# Editing a nanobody against a Verrucomicrobiota carrier domain

The target is a carrier domain-containing protein from unclassified Verrucomicrobiota.

Target sequence: MTNTAQRVRELAAEEFQVSANEVQPTSGPEDIKGWDSTAHMRLMARIEETFSVSLDIEEIVEMVTIQAIIDTIKAKIGKS

Starting nanobody, numbered sequentially along the chain: EVQLVESGGGLVQAGGSLRLSCVASGILLFLTEMAWYRQPPGNERDWVATIKGRRIKYADSVKGRFTVSRDNAKNTLYLQMNSLEPEDTATYYCWDENNKIWGQGTLVTVSS

Predicted complex (target, then binder):
């Protein structure tokens, strides 16, 4: 079974250039140095591709933690 | 191009309140290390507060009186200033630490 949370952590670690164990559900831009605007938008694009979802700007600006990203994805794939 | 535009400054009596705004373009505020600074007349700019994501820090001189908040949808940073004193008189600037950009400033004058 694909774990949405684990997949998001892996993608985030790649885009933020950190190890996966530095990416915790409670982590936000204040915790991860590589989490800047460019990395965030690249992560959003990879999420859209990986999970076959479409993210709008209102959702993107509320993704202030890894958990917020996971919750948004789960809500979108749970309603397909 | 990054632009920061402060507003909301003015004249207020001691004990009063003001809310300053900093509208940003060219960046997403919630992903940016932002700060408020102030420059009292004839003095250097002093740090007031910093915000990055959910983490907010305040200078000791303003703790309990000033509150920083952010509206992500409007890409706007706020500084709520309560219990103002004449010593708070300054030009207030927002600062983008990542790009090293200042706003134009907004003047706050607190009369006794």

All structures and changes in binding were predicted by computation, and none was checked experimentally.

## Trial 1: Leu31Met and Gly53Gln

Leu31Met in CDR1 with Gly53Gln in CDR2 ranked far worse than the parent, here the starting nanobody. Leu31 had nestled against target Pro29, Trp35, Ser37 and His40, while Gly53 grazed target Glu30. The variant had no reliable pose, so contacts could not explain the loss.

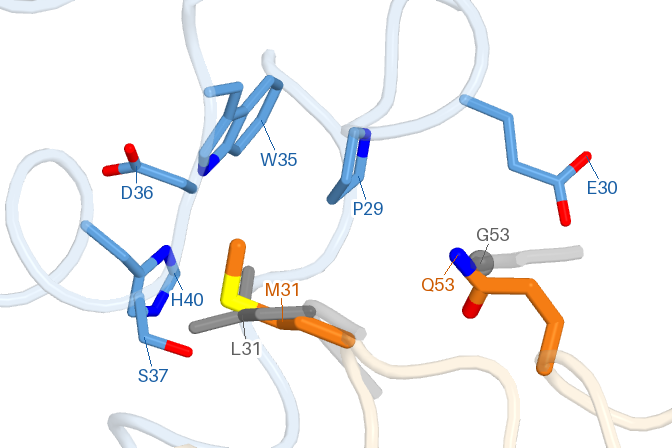
Leu31Met and Gly53Gln near target Pro29, Glu30, Trp35 and His40, with old side chains gray, new ones orange and target residues blue. Dashes in these pictures mark polar contacts in a single prediction; some don't hold up in repeat predictions, and the text doesn't count them.

## Trial 2: Leu31Gln and Lys52Asn

Leu31Gln with Lys52Asn also scored far below the parent and gave no dependable pose. Lys52, in CDR2, had lain against target Pro29 and Glu30. Shortening it or making position 31 polar could each have weakened the fit.

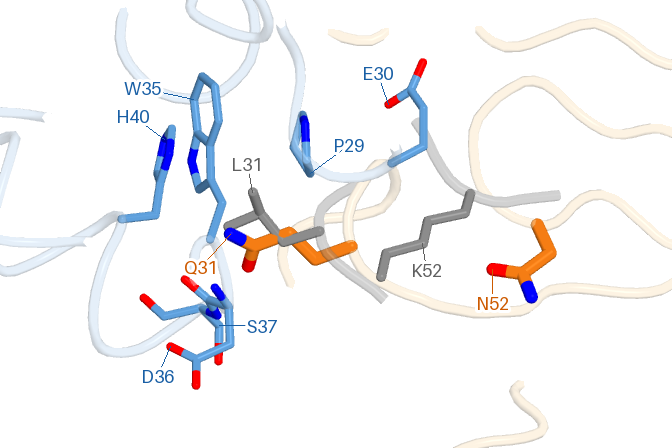
Leu31Gln and Lys52Asn near target Pro29, Glu30, Trp35 and His40.

## Trial 3: Thr32Asn

Thr32Asn in CDR1 ranked better and became the parent. Threonine had made no lasting contact, whereas asparagine hydrogen-bonded to the backbone of target Ser37, which binder Ile27 now touched too. These gains apparently outweighed lost contacts from binder Phe30 to target His40 and binder Leu31 to target Pro29.

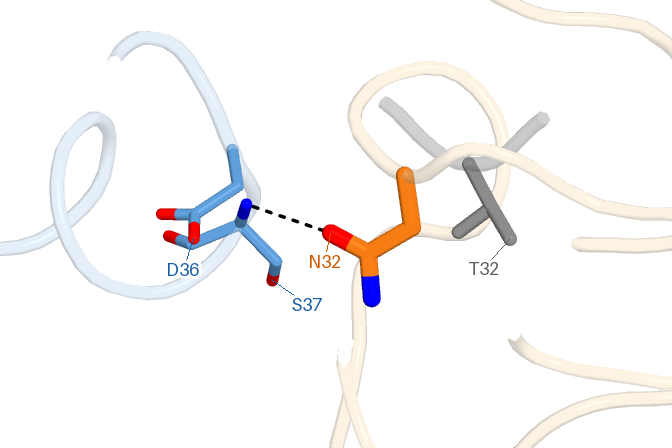
Thr32Asn beside target Asp36 and Ser37.

## Trial 4: Ile27Thr

Ile27Thr in CDR1 was expected to hurt binding. It traded packing against target Ser37 for a hydrogen bond to it. An exposed hydrogen bond competes with water and may have been worth less than isoleucine's nonpolar bulk.

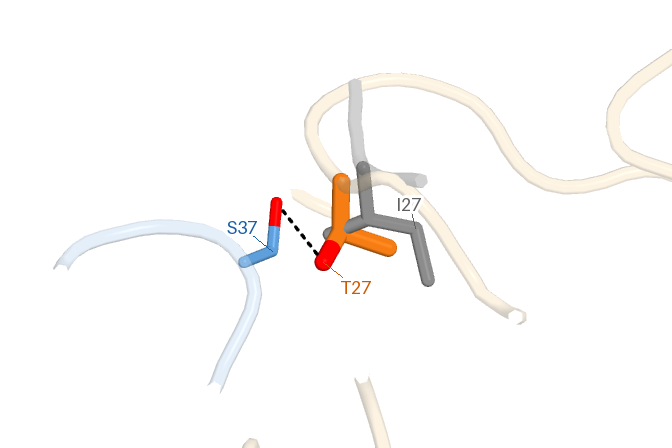
Ile27Thr beside target Ser37.

## Trial 5: Lys52Asn

On its own, Lys52Asn ranked worse. Lysine had touched target Pro29 and Glu30 and hydrogen-bonded to the Pro29 backbone. Asparagine kept only the Glu30 contact, probably for lack of reach.

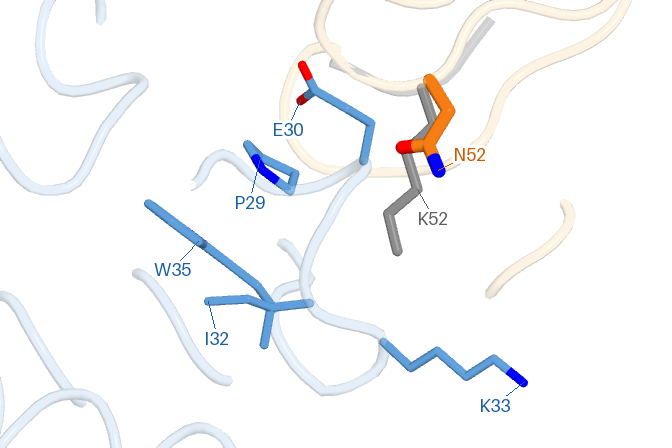
Lys52Asn near target Pro29, Glu30 and Trp35.

## Trial 6: Leu31Ile and Gly53Ala

Leu31Ile with Gly53Ala scored below the parent. Both new residues reached target Pro29, but binder Ile27 left target Ser37 and binder Arg54 lost its backbone hydrogen bond to target Glu30. The new packing may have come at the cost of shifting the loops.

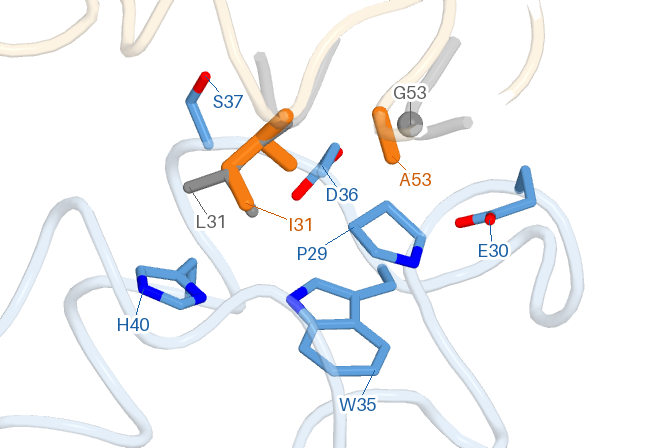
Leu31Ile and Gly53Ala near target Pro29, Glu30, Trp35 and His40.

## Trial 7: Arg54Ser

Arg54Ser in CDR2 ranked far worse. Arginine had formed salt bridges with target Glu30 and Asp31 and hydrogen-bonded to the backbone of target Thr26. Serine offered only a hydrogen bond to Glu30, suggesting that this acidic patch needed a long, positive side chain.

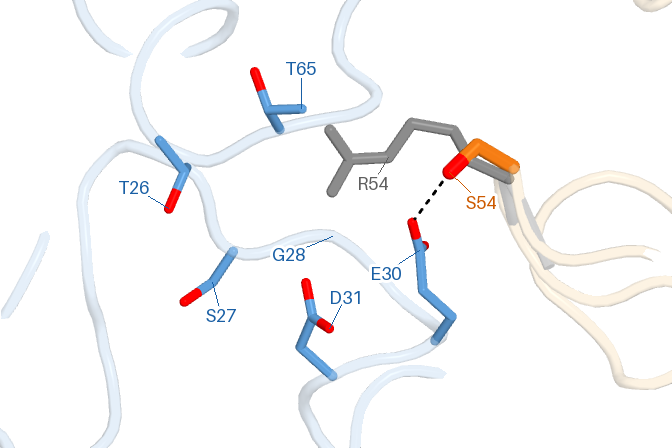
Arg54Ser near target Thr26, Glu30 and Asp31.

## Trial 8: Gly53Asn and Arg55Gly

Together, Gly53Asn and Arg55Gly in CDR2 were expected to hurt badly. Asn53 gained a backbone hydrogen bond to target Glu30, but Gly55 lacked arginine's salt bridge to target Asp31 and its hydrogen bond to the Glu30 backbone. Lost charge pairing was a plausible cause, though neither edit was isolated.

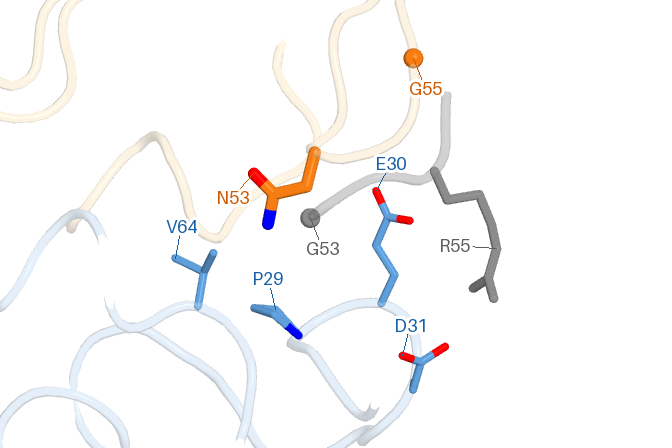
Gly53Asn and Arg55Gly near target Glu30 and Asp31.

## Trial 9: Leu28Phe and Arg55Lys

Leu28Phe in CDR1 with Arg55Lys scored far below the parent. Phe28 extended from target Met41 to Ile57 and Val61 but lost leucine's backbone hydrogen bond to target Ser37. Lys55 still touched target Glu30, without arginine's hydrogen bond or salt bridge. Extra nonpolar contact apparently could not replace these polar links.

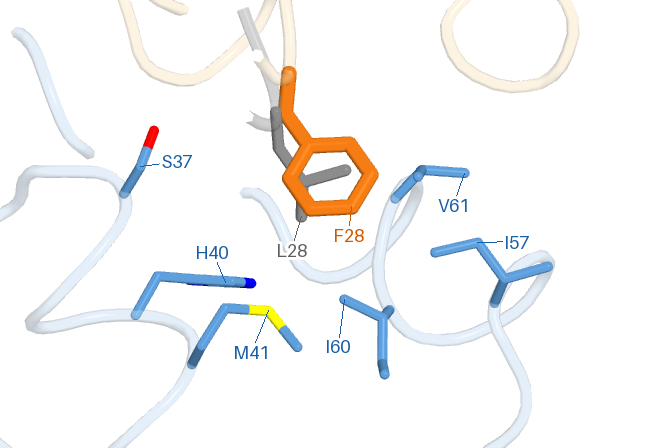
Leu28Phe near target Ser37, Met41, Ile57 and Val61.

## Trial 10: Gly53Tyr and Asn98Ser

Gly53Tyr with Asn98Ser in CDR3 ranked far worse. Tyrosine leaned on target Pro29 and Glu30, while binder Lys52 lost its packing against Pro29 and binder Asn32 its bond to the target Ser37 backbone. Position 98 gave up only a faint contact with target Asp36, so crowding at 53 seemed the likelier cause.

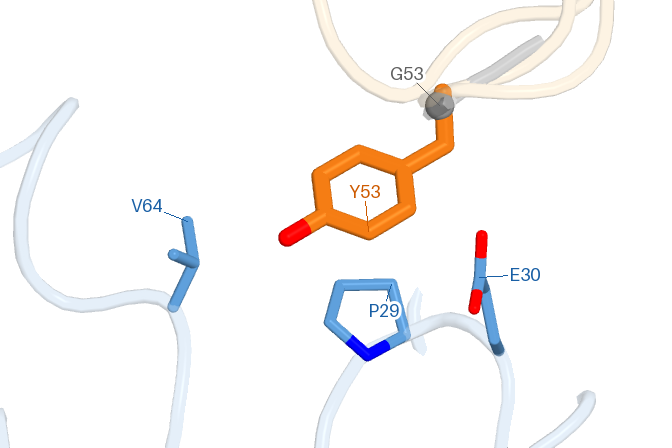
Gly53Tyr near target Pro29 and Glu30, with the old binder overlaid on the new pose.

## Trial 11: Leu31Phe and Lys100Glu

Leu31Phe with Lys100Glu in CDR3 ranked far better, and both edits were carried forward. Phenylalanine kept leucine's contacts with target Trp35, Asp36, Ser37 and His40 and added Pro29 and Val64. Binder Lys52 also gained a hydrogen bond to the target Lys33 backbone.

The broad ring probably filled this patch better. Position 100 had no steady contact before or after, but its charge reversal could still have contributed.

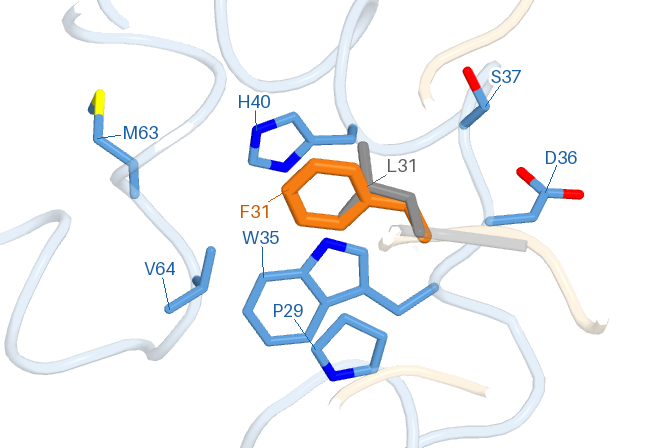
Leu31Phe among target Pro29, Trp35, His40 and Val64.

## Trial 12: Asn32Asp and Glu33Lys

Asn32Asp with Glu33Lys in CDR1 ranked about level with the parent, which was kept. Aspartate preserved the hydrogen bond to the target Ser37 backbone, though it brought a like charge near target Asp36. Binder position 33 stayed clear of the target.

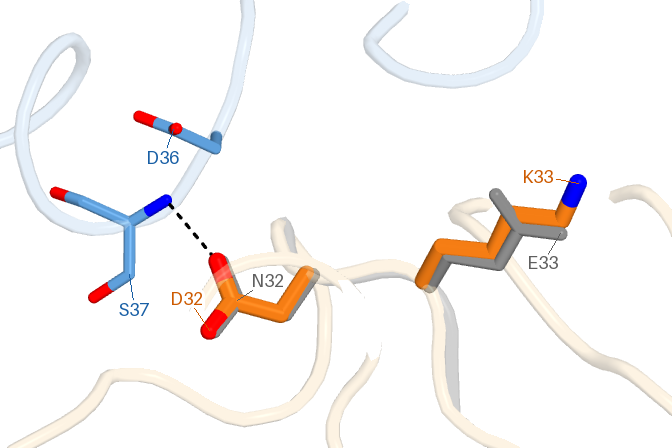
Asn32Asp and Glu33Lys, with target Asp36 and Ser37.

## Trial 13: Asn98Leu

Asn98Leu left the ranking essentially unchanged and was not kept. Leucine rested against target Asp36, which asparagine had only brushed. A nonpolar group may gain little from touching a carboxylate.

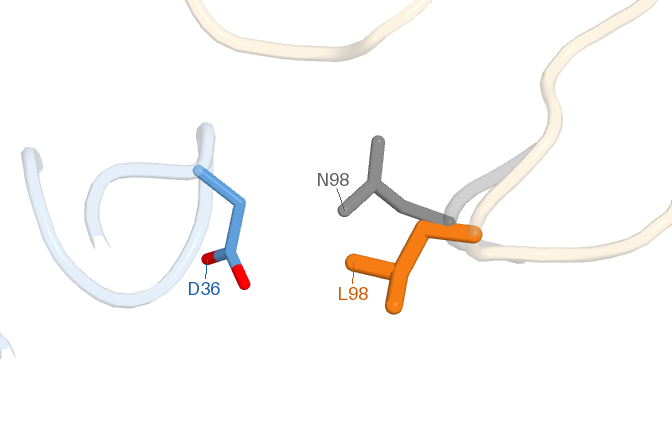
Asn98Leu beside target Asp36.

## Trial 14: Glu33Lys

Glu33Lys alone scored about the same as the parent and was dropped. Neither side chain made steady contact with the target. This suggested that it had not masked a substantial penalty from Asp32 in trial 12.

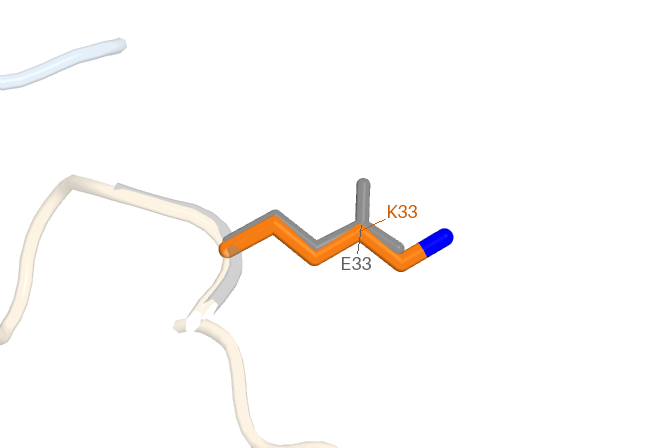
Glu33Lys, with no target residue near enough to draw.

## Trial 15: Phe30Thr and Asn32Tyr

Phe30Thr and Asn32Tyr, both in CDR1, ranked far worse. Threonine only skimmed target Pro29 and Val64, where the ring had packed. Tyrosine lay against target Asp36 and Ser37 without asparagine's hydrogen bond, and binder Phe31 lost target Val64. Either edit could have loosened the loop.

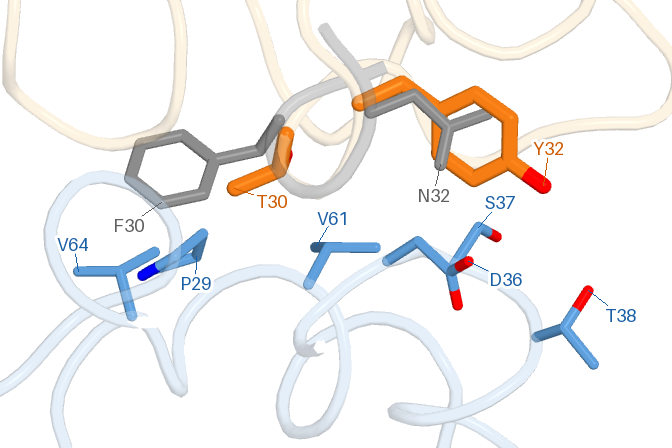
Phe30Thr and Asn32Tyr near target Pro29, Asp36, Ser37 and Val64.

## Trial 16: Ile27Ser and Asn98Leu

Ile27Ser with Asn98Leu was expected to hurt. Leu98 again met target Asp36, while Ser27 retained little of isoleucine's contact with target Ser37. Since Asn98Leu alone had been neutral, the loss pointed to position 27, echoing the threonine result.

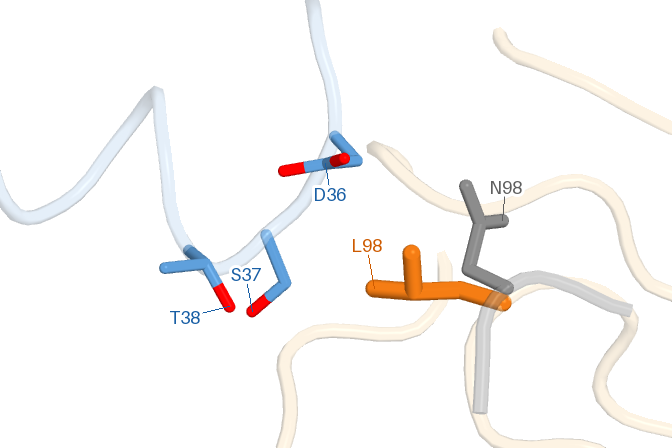
Asn98Leu near target Asp36, Ser37 and Thr38.

## Trial 17: Lys52Arg

Lys52Arg scored level with the parent, so lysine stayed. Arginine kept the hydrogen bonds to the backbone of target Pro29, Lys33 and Trp35 and added one to Ile32. Either long, positive side chain seemed able to serve this loop.

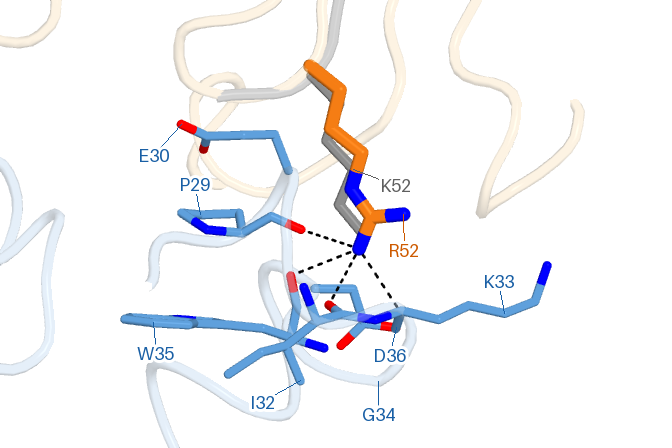
Lys52Arg near target Pro29, Ile32, Lys33 and Trp35.

## Trial 18: Phe30Tyr

Phe30Tyr ranked better and was kept. Both rings sat against target Pro29 and Val64, and the added hydroxyl had no evident hydrogen-bond partner on the target. The contacts did not explain the gain.

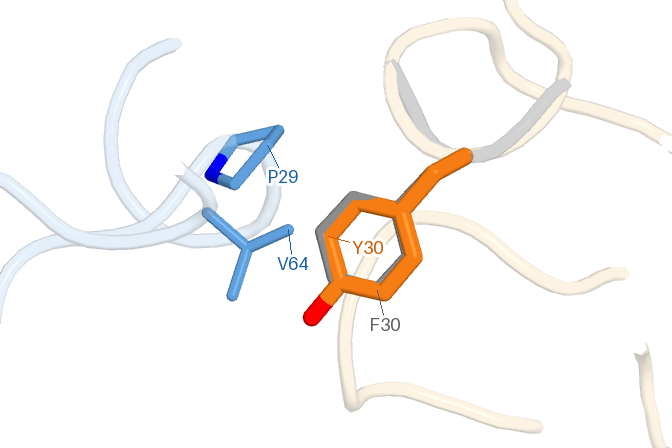
Phe30Tyr beside target Pro29 and Val64.

## What the predictions favor

The best design carried Phe30Tyr, Leu31Phe, Thr32Asn and Lys100Glu. It ranked far better than the start, with a confidently predicted interface.

Final sequence: EVQLVESGGGLVQAGGSLRLSCVASGILLYFNEMAWYRQPPGNERDWVATIKGRRIKYADSVKGRFTVSRDNAKNTLYLQMNSLEPEDTATYYCWDENNEIWGQGTLVTVSS

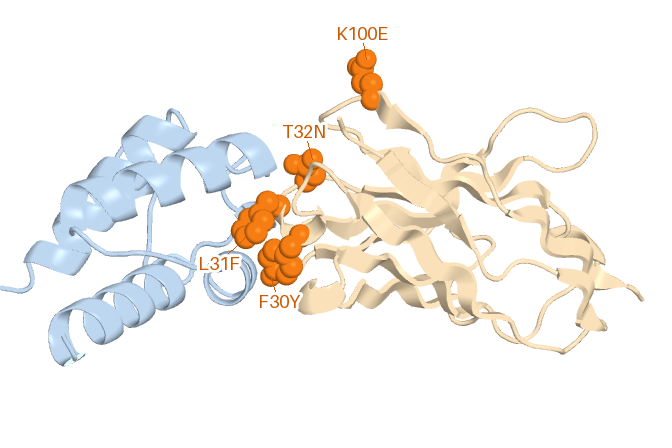
The final complex, with the target pale blue, the binder pale orange and changed side chains as orange spheres.

In CDR1, the predictions favored aromatic rings at 30 and 31: tyrosine against target Pro29 and Val64, and phenylalanine spanning those residues plus Trp35 and His40. Around target Ser37, they favored isoleucine at 27 and a compact hydrogen-bonding side chain, asparagine or apparently aspartate, at 32. Leu28 added a backbone hydrogen bond there and reached target Met41 and Val61.

In CDR2, they favored long, positive side chains: lysine or arginine at 52 for the target's loop backbone, and arginine at 54 for target Glu30 and Asp31. Arg55 and Gly53 also looked worth keeping, although their replacements were only tried alongside other edits.

The changes to avoid were small polar residues at 27, shorter side chains at 52 or 54, and probably added bulk at 53. Extra contacts alone did not ensure a better ranking, especially when existing hydrogen bonds or salt bridges were lost.